Reading a minibinder on YbeY, round by round

The target is the endoribonuclease YbeY from Planctomycetota.

Target sequence: MIVEIANLQKHHKIKNSIITRAAKEVLGKKFNDAKLSIAFVDNKEIKKLNNRYFNVNEVTDVIAFPLNNRKSALNGEIVVSVETAVDTAIKENIDVEAEIILYVVHGLLHLLGYRDGDRNDARIMHEKESNILKALGYNVPTVEDGFQ

Starting minibinder: MSVYERIKKKLKEVIEEDSVEYLLVIYILQNESEEEMEKILEENPDPEALKEALRERLREIDEEQ

This is the structural model for those sequences.
Amino acid sequence: MIVEIANLQKHHKIKNSIITRAAKEVLGKKFNDAKLSIAFVDNKEIKKLNNRYFNVNEVTDVIAFPLNNRKSALNGEIVVSVETAVDTAIKENIDVEAEIILYVVHGLLHLLGYRDGDRNDARIMHEKESNILKALGYNVPTVEDGFQ
Amino acid sequence: MSVYERIKKKLKEVIEEDSVEYLLVIYILQNESEEEMEKILEENPDPEALKEALRERLREIDEEQ
Repeated sequence: MIVEIANLQKHHKIKNSIITRAAKEVLGKKFNDAKLSIAFVDNKEIKKLNNRYFNVNEVTDVIAFPLNNRKSALNGEIVVSVETAVDTAIKENIDVEAEIILYVVHGLLHLLGYRDGDRNDARIMHEKESNILKALGYNVPTVEDGFQ
Repeated sequence: MSVYERIKKKLKEVIEEDSVEYLLVIYILQNESEEEMEKILEENPDPEALKEALRERLREIDEEQ
């Protein structure tokens, strides 16, 4: 597994080891030959990408770009707004690092083909996210936090 | 013109500025010495080879952290 990490923001410190552990936890041994690029940016940069690729001139929390469609190896790119993660964590009184990792995990699950477009798919995806965050050592609040 | 500006100018031939790949390159340029970048540029005059050499350097930097 190759994980390329670029931190282009100063809102919160990024620990490369935690990002790599999150990728390994999500992908497991099945995707041991995966190639991932994960960029941590501010709202200005992710808004530009969202507009460029989806014609949506709005900030978003995370974007996932699959780079292959039918090959055996997973190849993908993830962009995370750390600024959005910090703002959301403060507003909801949750751990900032946990919110950042949630966005990474969410993007990775999308690369694996998980969806959240309907209620049942969203529930399955949120259960996966919660279990992964717990395995990484993050507290999952007892109040339901999967829907914003 | 700094080595960083020379590298950015050369890479515009092969990288879109609104791309994740460009963000990776900008990160490398923010975290690497002028000395190392001069060496990489001199050793990789072809824009595509330069891009691949920079991404290899990124993986080394990421492993050091």

Every structure and every binding outcome described here is computed, not measured.

1. The first round combines Y27E, I28V and D62N. On the binder's helix 2, Y27 packs against the target's A6, N7 and L8, while I28 has no steady target contact. On helix 4, D62 packs on the target's I5, hydrogen-bonds to its backbone, and also hydrogen-bonds to N16. What happens when all three change?

Result: The design scores far above the start and becomes the incumbent. E27 keeps all three of Y27's contacts, and N62 keeps I5 but not N16, which the binder's Q65 now reaches. R55 and R59 no longer sit close to the target's like-charged K35, which may help. The three mutations can't be credited separately.

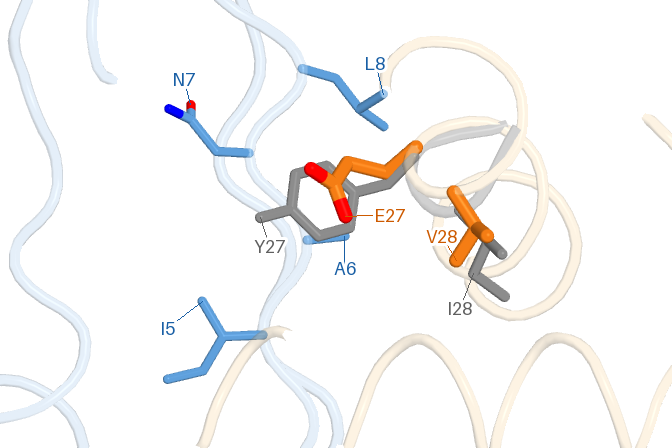
Close-up of Y27E and I28V near the target's I5, A6, N7 and L8, with old side chains gray, new ones orange and target residues blue. Each close-up shows one of several predicted models, with close polar atoms joined by dashes; the text counts only contacts that most of the models share.

2. Next come D18E, E21D and Q30K. D18, in the loop before helix 2, packs on the target's R52, and its backbone hydrogen-bonds to Y53. E21 and Q30, both on helix 2, only graze E77 and L8. Does keeping the negative charges while adding a positive one help?

Result: The modelled interaction gets far weaker, and the incumbent stays. K30 gains a hydrogen bond to N7's backbone, but E18 has only slight contact with K48, L49 and R52, and loses the bond to Y53. The extra length of E may disturb a close fit, though D21 also sits near the like-charged E77.

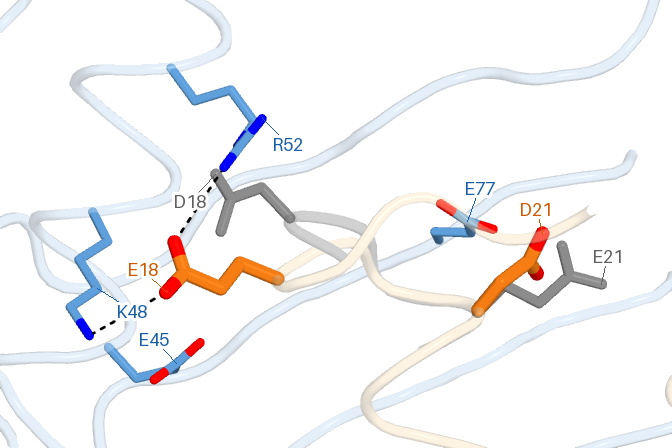
Close-up of D18E and E21D with the target's E45, K48, R52 and E77.

3. This round pairs L24A with R59H. L24, on helix 2, packs on the target's E4 and S37. R59, on helix 4, packs on E4 and forms a salt bridge with it. Can smaller side chains do these jobs?

Result: The predicted effect is strongly negative, so the incumbent stands. The model finds no placement it trusts, leaving no new contacts to read. A likely reason is lost packing, since A is much smaller than L, but R59H may contribute.

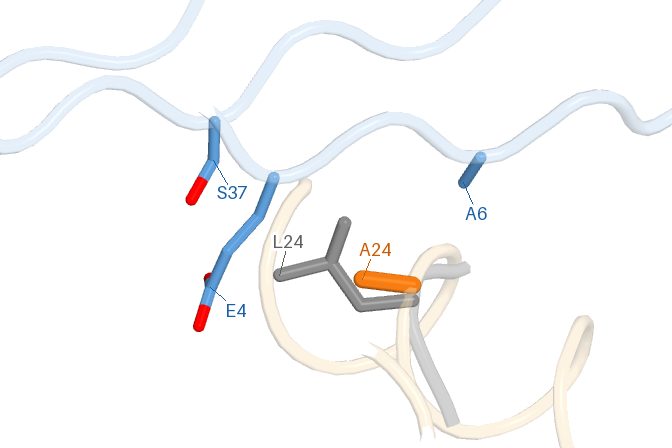
Close-up of L24A with the target's E4, A6 and S37.

4. V20T, L23K and L24M all fall on helix 2. V20 packs on the target's F65 and E77, L23 on L8, A39 and E45, and L24 on E4 and S37. Will this stretch tolerate a more polar mix?

Result: Binding is predicted to weaken greatly, and the incumbent is kept. No reliable arrangement emerges. K23 would put a charge where L23 meets the nonpolar L8 and A39, a plausible cost, but the mutations are not separated.

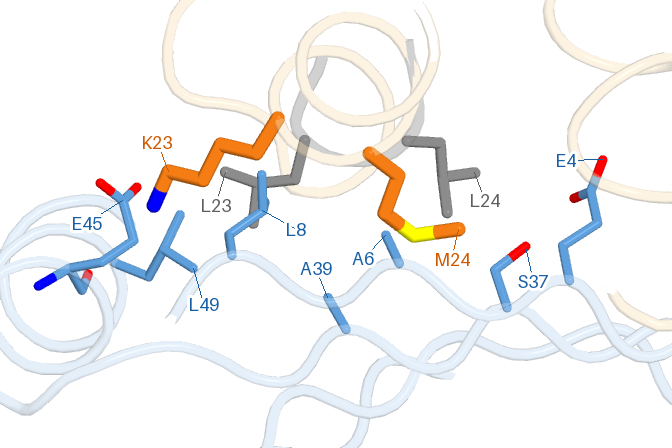
Close-up of L23K and L24M, laid onto the earlier design's pose, with the target's E4, A6, L8, S37, A39, E45 and L49.

5. D18F and L58W each bring in a large aromatic ring. D18 still packs on the target's R52 and bonds to Y53 through its backbone; L58, on helix 4, packs on I5. Is there room for both?

Result: This is expected to be a far weaker binder, so nothing is carried forward. The model cannot place it with confidence. Both new side chains are bulkier than the old ones, so crowding is possible at either site.

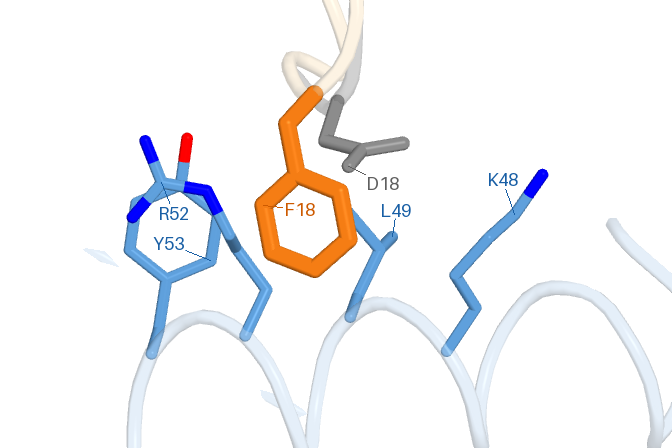
Close-up of D18F, laid onto the earlier design's pose, with the target's K48, L49, R52 and Y53.

6. V20Y and Q30M are tried together. V20 packs on the target's F65 and E77, while Q30 makes only slight contact with L8. Does a ring beside F65, plus a less polar residue near L8, improve matters?

Result: The design scores far below the incumbent, which remains in place. Its binding position is not dependable. Y is much larger than V and may not fit, though Q30M could share the blame.

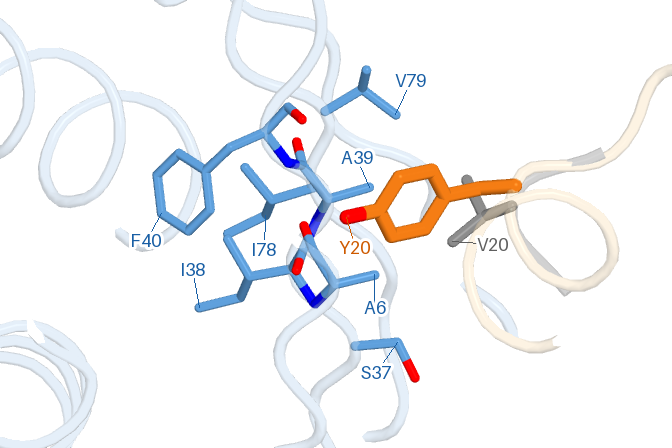
Close-up of V20Y, laid onto the earlier design's pose, with the target's A6, S37, I38, A39, F40, I78 and V79.

7. L24N and R55K come next. L24 packs on the target's E4 and S37; R55, on helix 4, forms a salt bridge with E4. One mutation swaps a nonpolar side chain for a polar one, and the other keeps its positive charge. Is that enough?

Result: No: the predicted effect is strongly negative, and the incumbent holds. No trustworthy pose is available. Lost nonpolar packing at L24N is a reasonable suspect, but R55K is not cleared merely because it preserves charge.

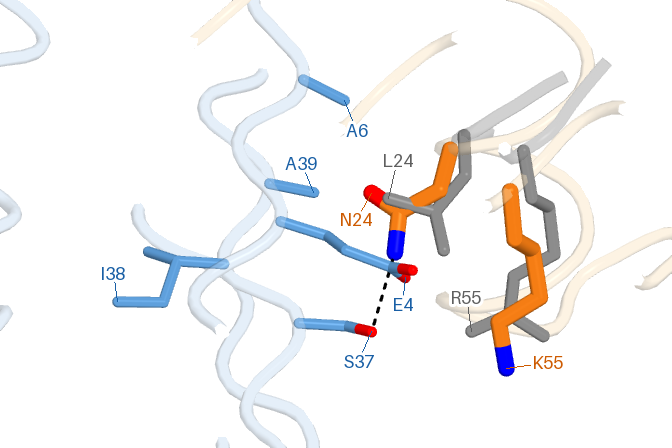
Close-up of L24N and R55K with the target's E4, A6, S37, I38 and A39.

8. E27K and R55F shift charge between helices. E27 packs on the target's A6, N7 and L8, and R55 pairs with E4. Could K27 take over the partnership with E4?

Result: It does, yet the modelled interaction is far weaker and the incumbent stays. The binder adopts a different pose, with K27 also packing on L67 and F55 on R52. F55 has no charge to pair with E4, so the new salt bridge replaces an old one rather than adding to it.

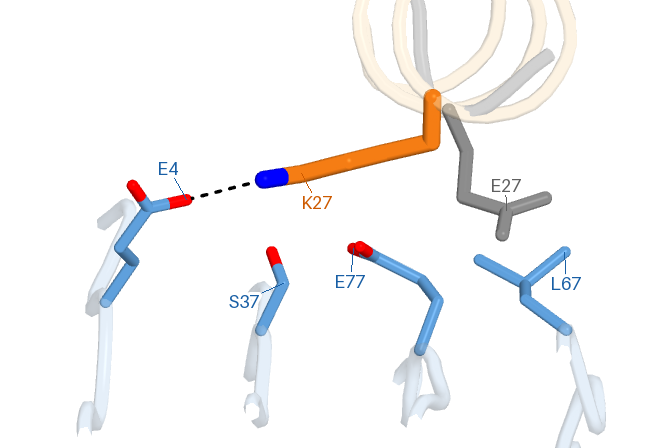
Close-up of E27K, with the old binder laid onto the new pose, and the target's E4, S37, L67 and E77.

9. D18Y, L23S and N62E span the loop, helix 2 and helix 4. D18 touches the target's R52 and Y53, L23 packs on L8, A39 and E45, and N62 packs on I5 and bonds to its backbone. What does this broad change do?

Result: It is predicted to weaken binding by a large margin, so the incumbent is unchanged. The complex has no well-supported pose. S23 is too small and polar to replace L23's nonpolar packing, one likely cost among three mutations.

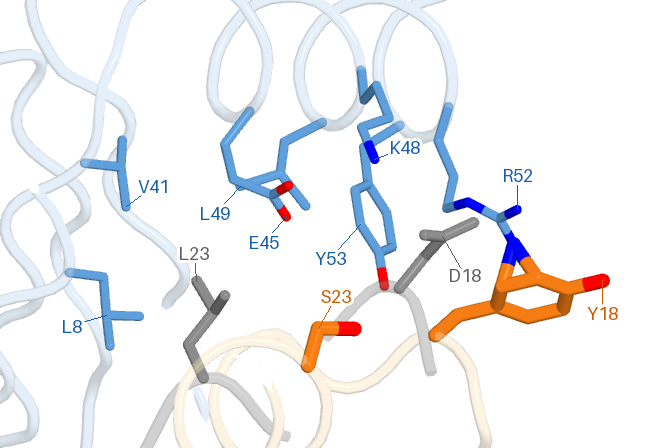
Close-up of D18Y and L23S with the target's L8, V41, E45, K48, L49, R52 and Y53.

10. D18Q removes a charge and V20R adds one. D18 packs on the target's R52 with a backbone bond to Y53, while V20 packs on F65 and E77. Might R20 find a partner in E77?

Result: No such pairing can be read, because the model is unsure where the binder sits. The design scores far below the incumbent and is dropped. Replacing V with a long, charged side chain probably costs packing against F65, but D18Q may matter too.

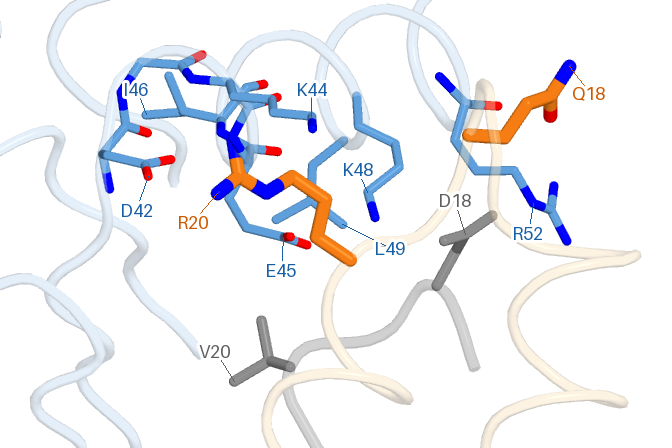
Close-up of V20R and D18Q, laid onto the earlier design's pose, with the target's D42, N43, K44, E45, I46, K48, L49 and R52.

11. Now D18K, V20I and L24E. D18 contacts the target's R52 and Y53, V20 packs on F65 and E77, and L24 packs on E4 and S37. How does a modest change at V20 fare beside two new charges?

Result: The combination is expected to be a much weaker binder, and the incumbent remains. Again there is no firm pose. E24 would bring negative charge towards E4, a likely penalty. V20I gets no clear verdict in this company.

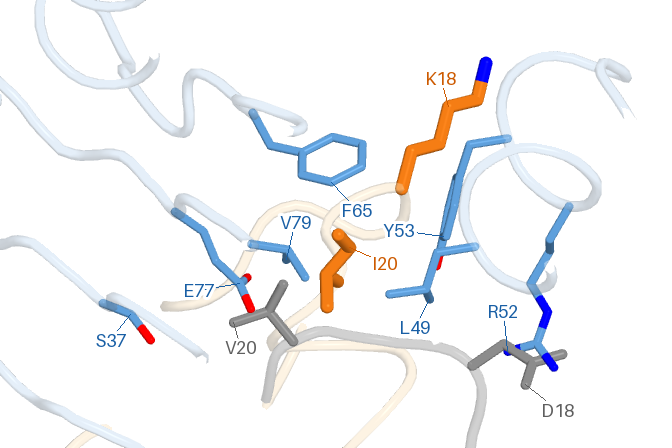
Close-up of V20I and D18K with the target's S37, L49, R52, Y53, F65, E77 and V79.

12. L23I and L24I keep two side chains nonpolar, while R59E reverses a charge. L23 packs on the target's L8, A39 and E45, L24 on E4 and S37, and R59 forms a salt bridge with E4. Which matters more, preserved greasiness or reversed charge?

Result: Binding is predicted to weaken greatly, so the incumbent stays. No contacts can be trusted. E59 would face the like-charged E4 instead of pairing with it, which may explain much of the loss, but the two I mutations are not exonerated.

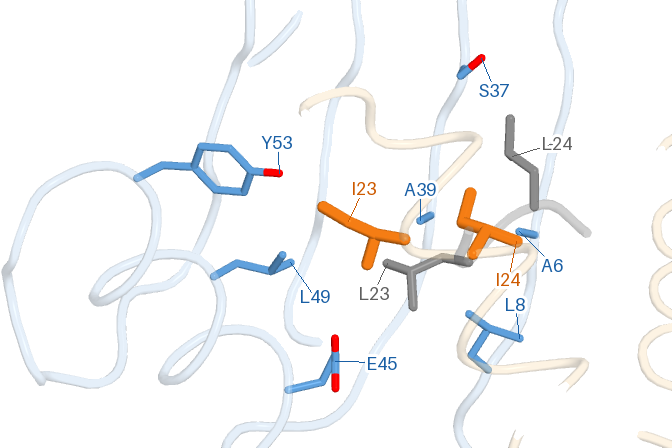
Close-up of L23I and L24I with the target's A6, L8, S37, A39, E45, L49 and Y53.

13. D18I and E27A both remove negative charge. D18 packs on the target's R52 and bonds to Y53 through its backbone; E27 packs on A6, N7 and L8. Does the interface miss those charges?

Result: The predicted effect is positive, and this design becomes the new incumbent. I18 keeps the backbone bond to Y53 and packs on K48 and L49 as well as R52. A27 keeps A6 and L8 but not N7, and L24 loses E4. The larger nonpolar surface of I18 probably helps, though the mutations arrive together.

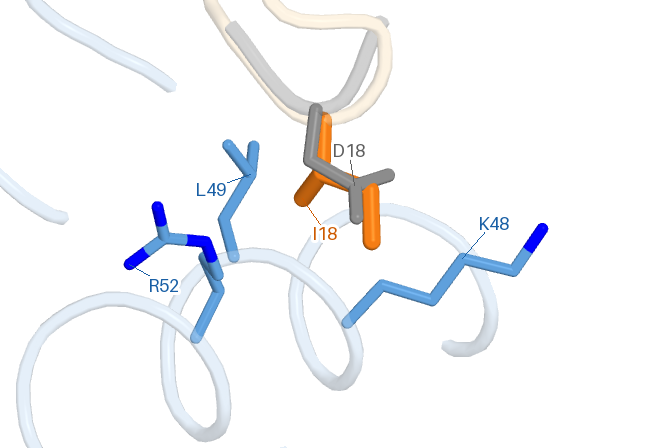
Close-up of D18I with the target's K48, L49 and R52.

14. L24V and N62S both shorten side chains. In the incumbent, L24 packs on the target's S37. N62 packs on I5, bonds to its backbone, and makes a backbone hydrogen bond to N16. Can slightly smaller residues hold on?

Result: The modelled interaction becomes far weaker, and the incumbent is retained. No convincing placement is found. Both side chains have less reach, a possible cause, but the round cannot say which loss matters more.

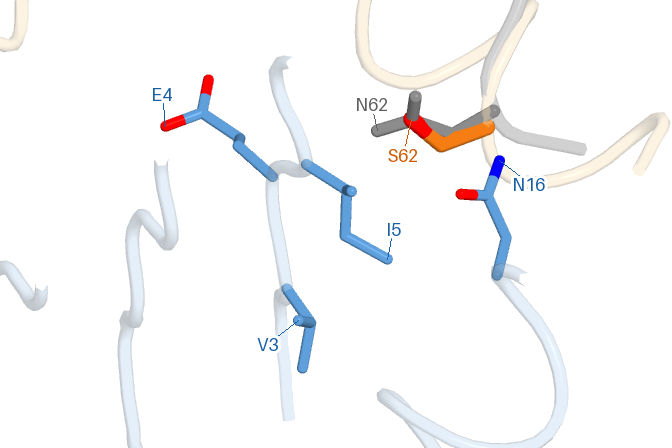
Close-up of N62S, laid onto the earlier design's pose, with the target's V3, E4, I5 and N16.

15. K8M, Y22E and A27E are introduced together. K8, on helix 1, and Y22, on helix 2, have no steady target contact; A27 packs on the target's A6 and L8. Should changes mostly away from the target matter?

Result: They do: the design scores far below the incumbent, which is kept. It has no dependable pose, and the incumbent's contacts do not explain so large a drop.

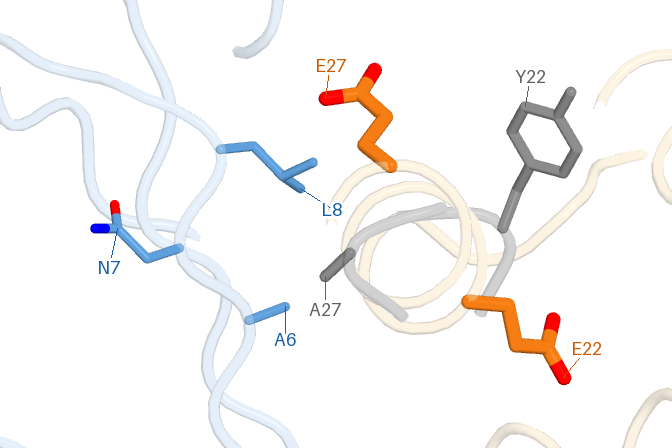
Close-up of A27E and Y22E, laid onto the earlier design's pose, with the target's A6, N7 and L8.

16. This round makes K8M and A27E while leaving Y22 alone. K8 still lacks a steady target contact, and A27 packs on the target's A6 and L8. What does the comparison reveal?

Result: The predicted binding is about level with the incumbent, which stays. E27 packs on A6 and hydrogen-bonds to N7's backbone, while L24 regains E4. These gains bring no overall advantage. Because Y22E is the only difference from the preceding set, it accounts for that collapse in this background, for reasons the contacts don't show.

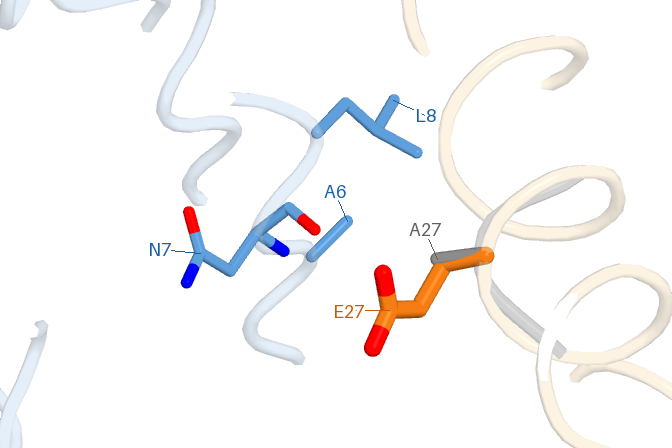
Close-up of A27E with the target's A6, N7 and L8.

17. V20A, E21A and A27R all sit on helix 2. V20 packs on the target's F65 and E77, E21 barely reaches E77, and A27 packs on A6 and L8. Does a long positive side chain at 27 offset two trimmed ones?

Result: The set is predicted to weaken binding severely, and the incumbent survives. The model offers no reliable pose. A20 has less nonpolar surface for F65, while R27 is much bulkier than A27; either could hurt.

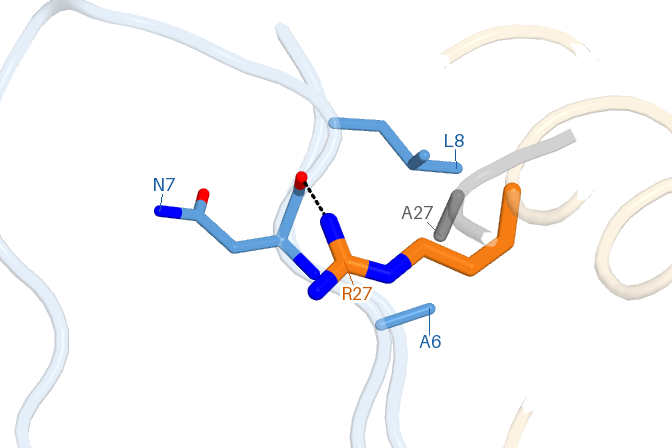
Close-up of A27R with the target's A6, N7 and L8.

18. E21D shortens an acid, and R55N removes a positive charge. E21 has slight contact with the target's E77; R55 forms a salt bridge with E4 and a hydrogen bond to S37. Can N55 keep either link?

Result: Neither survives, and the design scores far below the incumbent, so it is not adopted. The pose shifts, D21 and N55 have no steady target contact, and L58 loses I5. N55 has no charge to pair with E4, the likeliest reason, although E21D is not excluded.

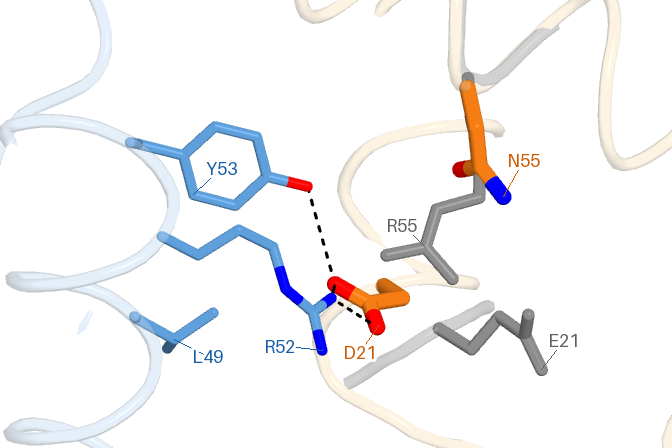
Close-up of E21D and R55N, with the old binder laid onto the new pose, and the target's L49, R52 and Y53.

19. K9E reverses a charge on helix 1, and A27E returns acid to helix 2. K9 has no steady target contact, while A27 packs on the target's A6 and L8. Will the extra contacts of E27 count this time?

Result: The outcome is essentially unchanged, and the incumbent stays. E27 packs on A6, N7 and L8 and bonds to N7's backbone, and L24 regains E4. R59 also comes close to the like-charged K35, which may offset some of the gain.

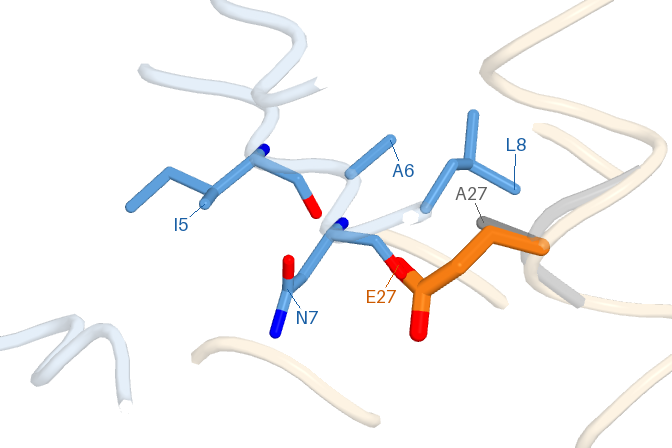
Close-up of A27E with the target's I5, A6, N7 and L8.

The best design overall is the one from round 13, carrying D18I, Y27A, I28V and D62N relative to the start. It is predicted to bind far more strongly than the starting design.

Final sequence: MSVYERIKKKLKEVIEEISVEYLLVIAVLQNESEEEMEKILEENPDPEALKEALRERLREINEEQ

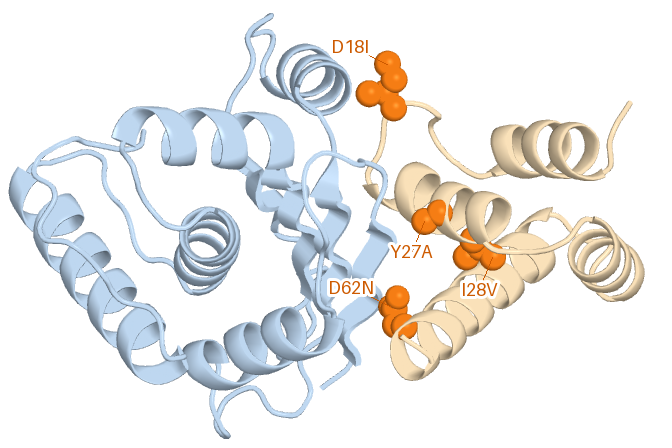
The whole final complex, with the target pale blue, the binder pale orange and the side chains that differ from the start shown as orange spheres.

What this target wants from a binder

The predictions favor a nonpolar face on helix 2. V20 meets the target's F65 and E77, L23 meets L8, A39 and E45, and L24 meets S37. Every replacement tried at these positions falls in a losing set, even the similar I. Since each has companions, the safest reading is to keep all three, not that each is proven essential.

On helix 4, the predictions favor positive side chains at 55 and 59, facing the target's E4. Avoid a negative charge there; even K55 appears only in a losing pair. Keep L58 against I5, and N62, whose side chain bonds to I5's backbone. E62 and S62 both appear in losing sets.

At loop position 18, I is the favored choice, packing on K48, L49 and R52. Other replacements there lose, always alongside further mutations, so nonpolar character alone may not suffice: F18 is in a losing set too.

Position 27 is more forgiving. A and E perform about equally in the later background, while K and R appear only in losing combinations. Finally, a residue without target contact is not automatically free to change: Y22E is predicted to be very harmful, while K8M and K9E are tolerated alongside A27E.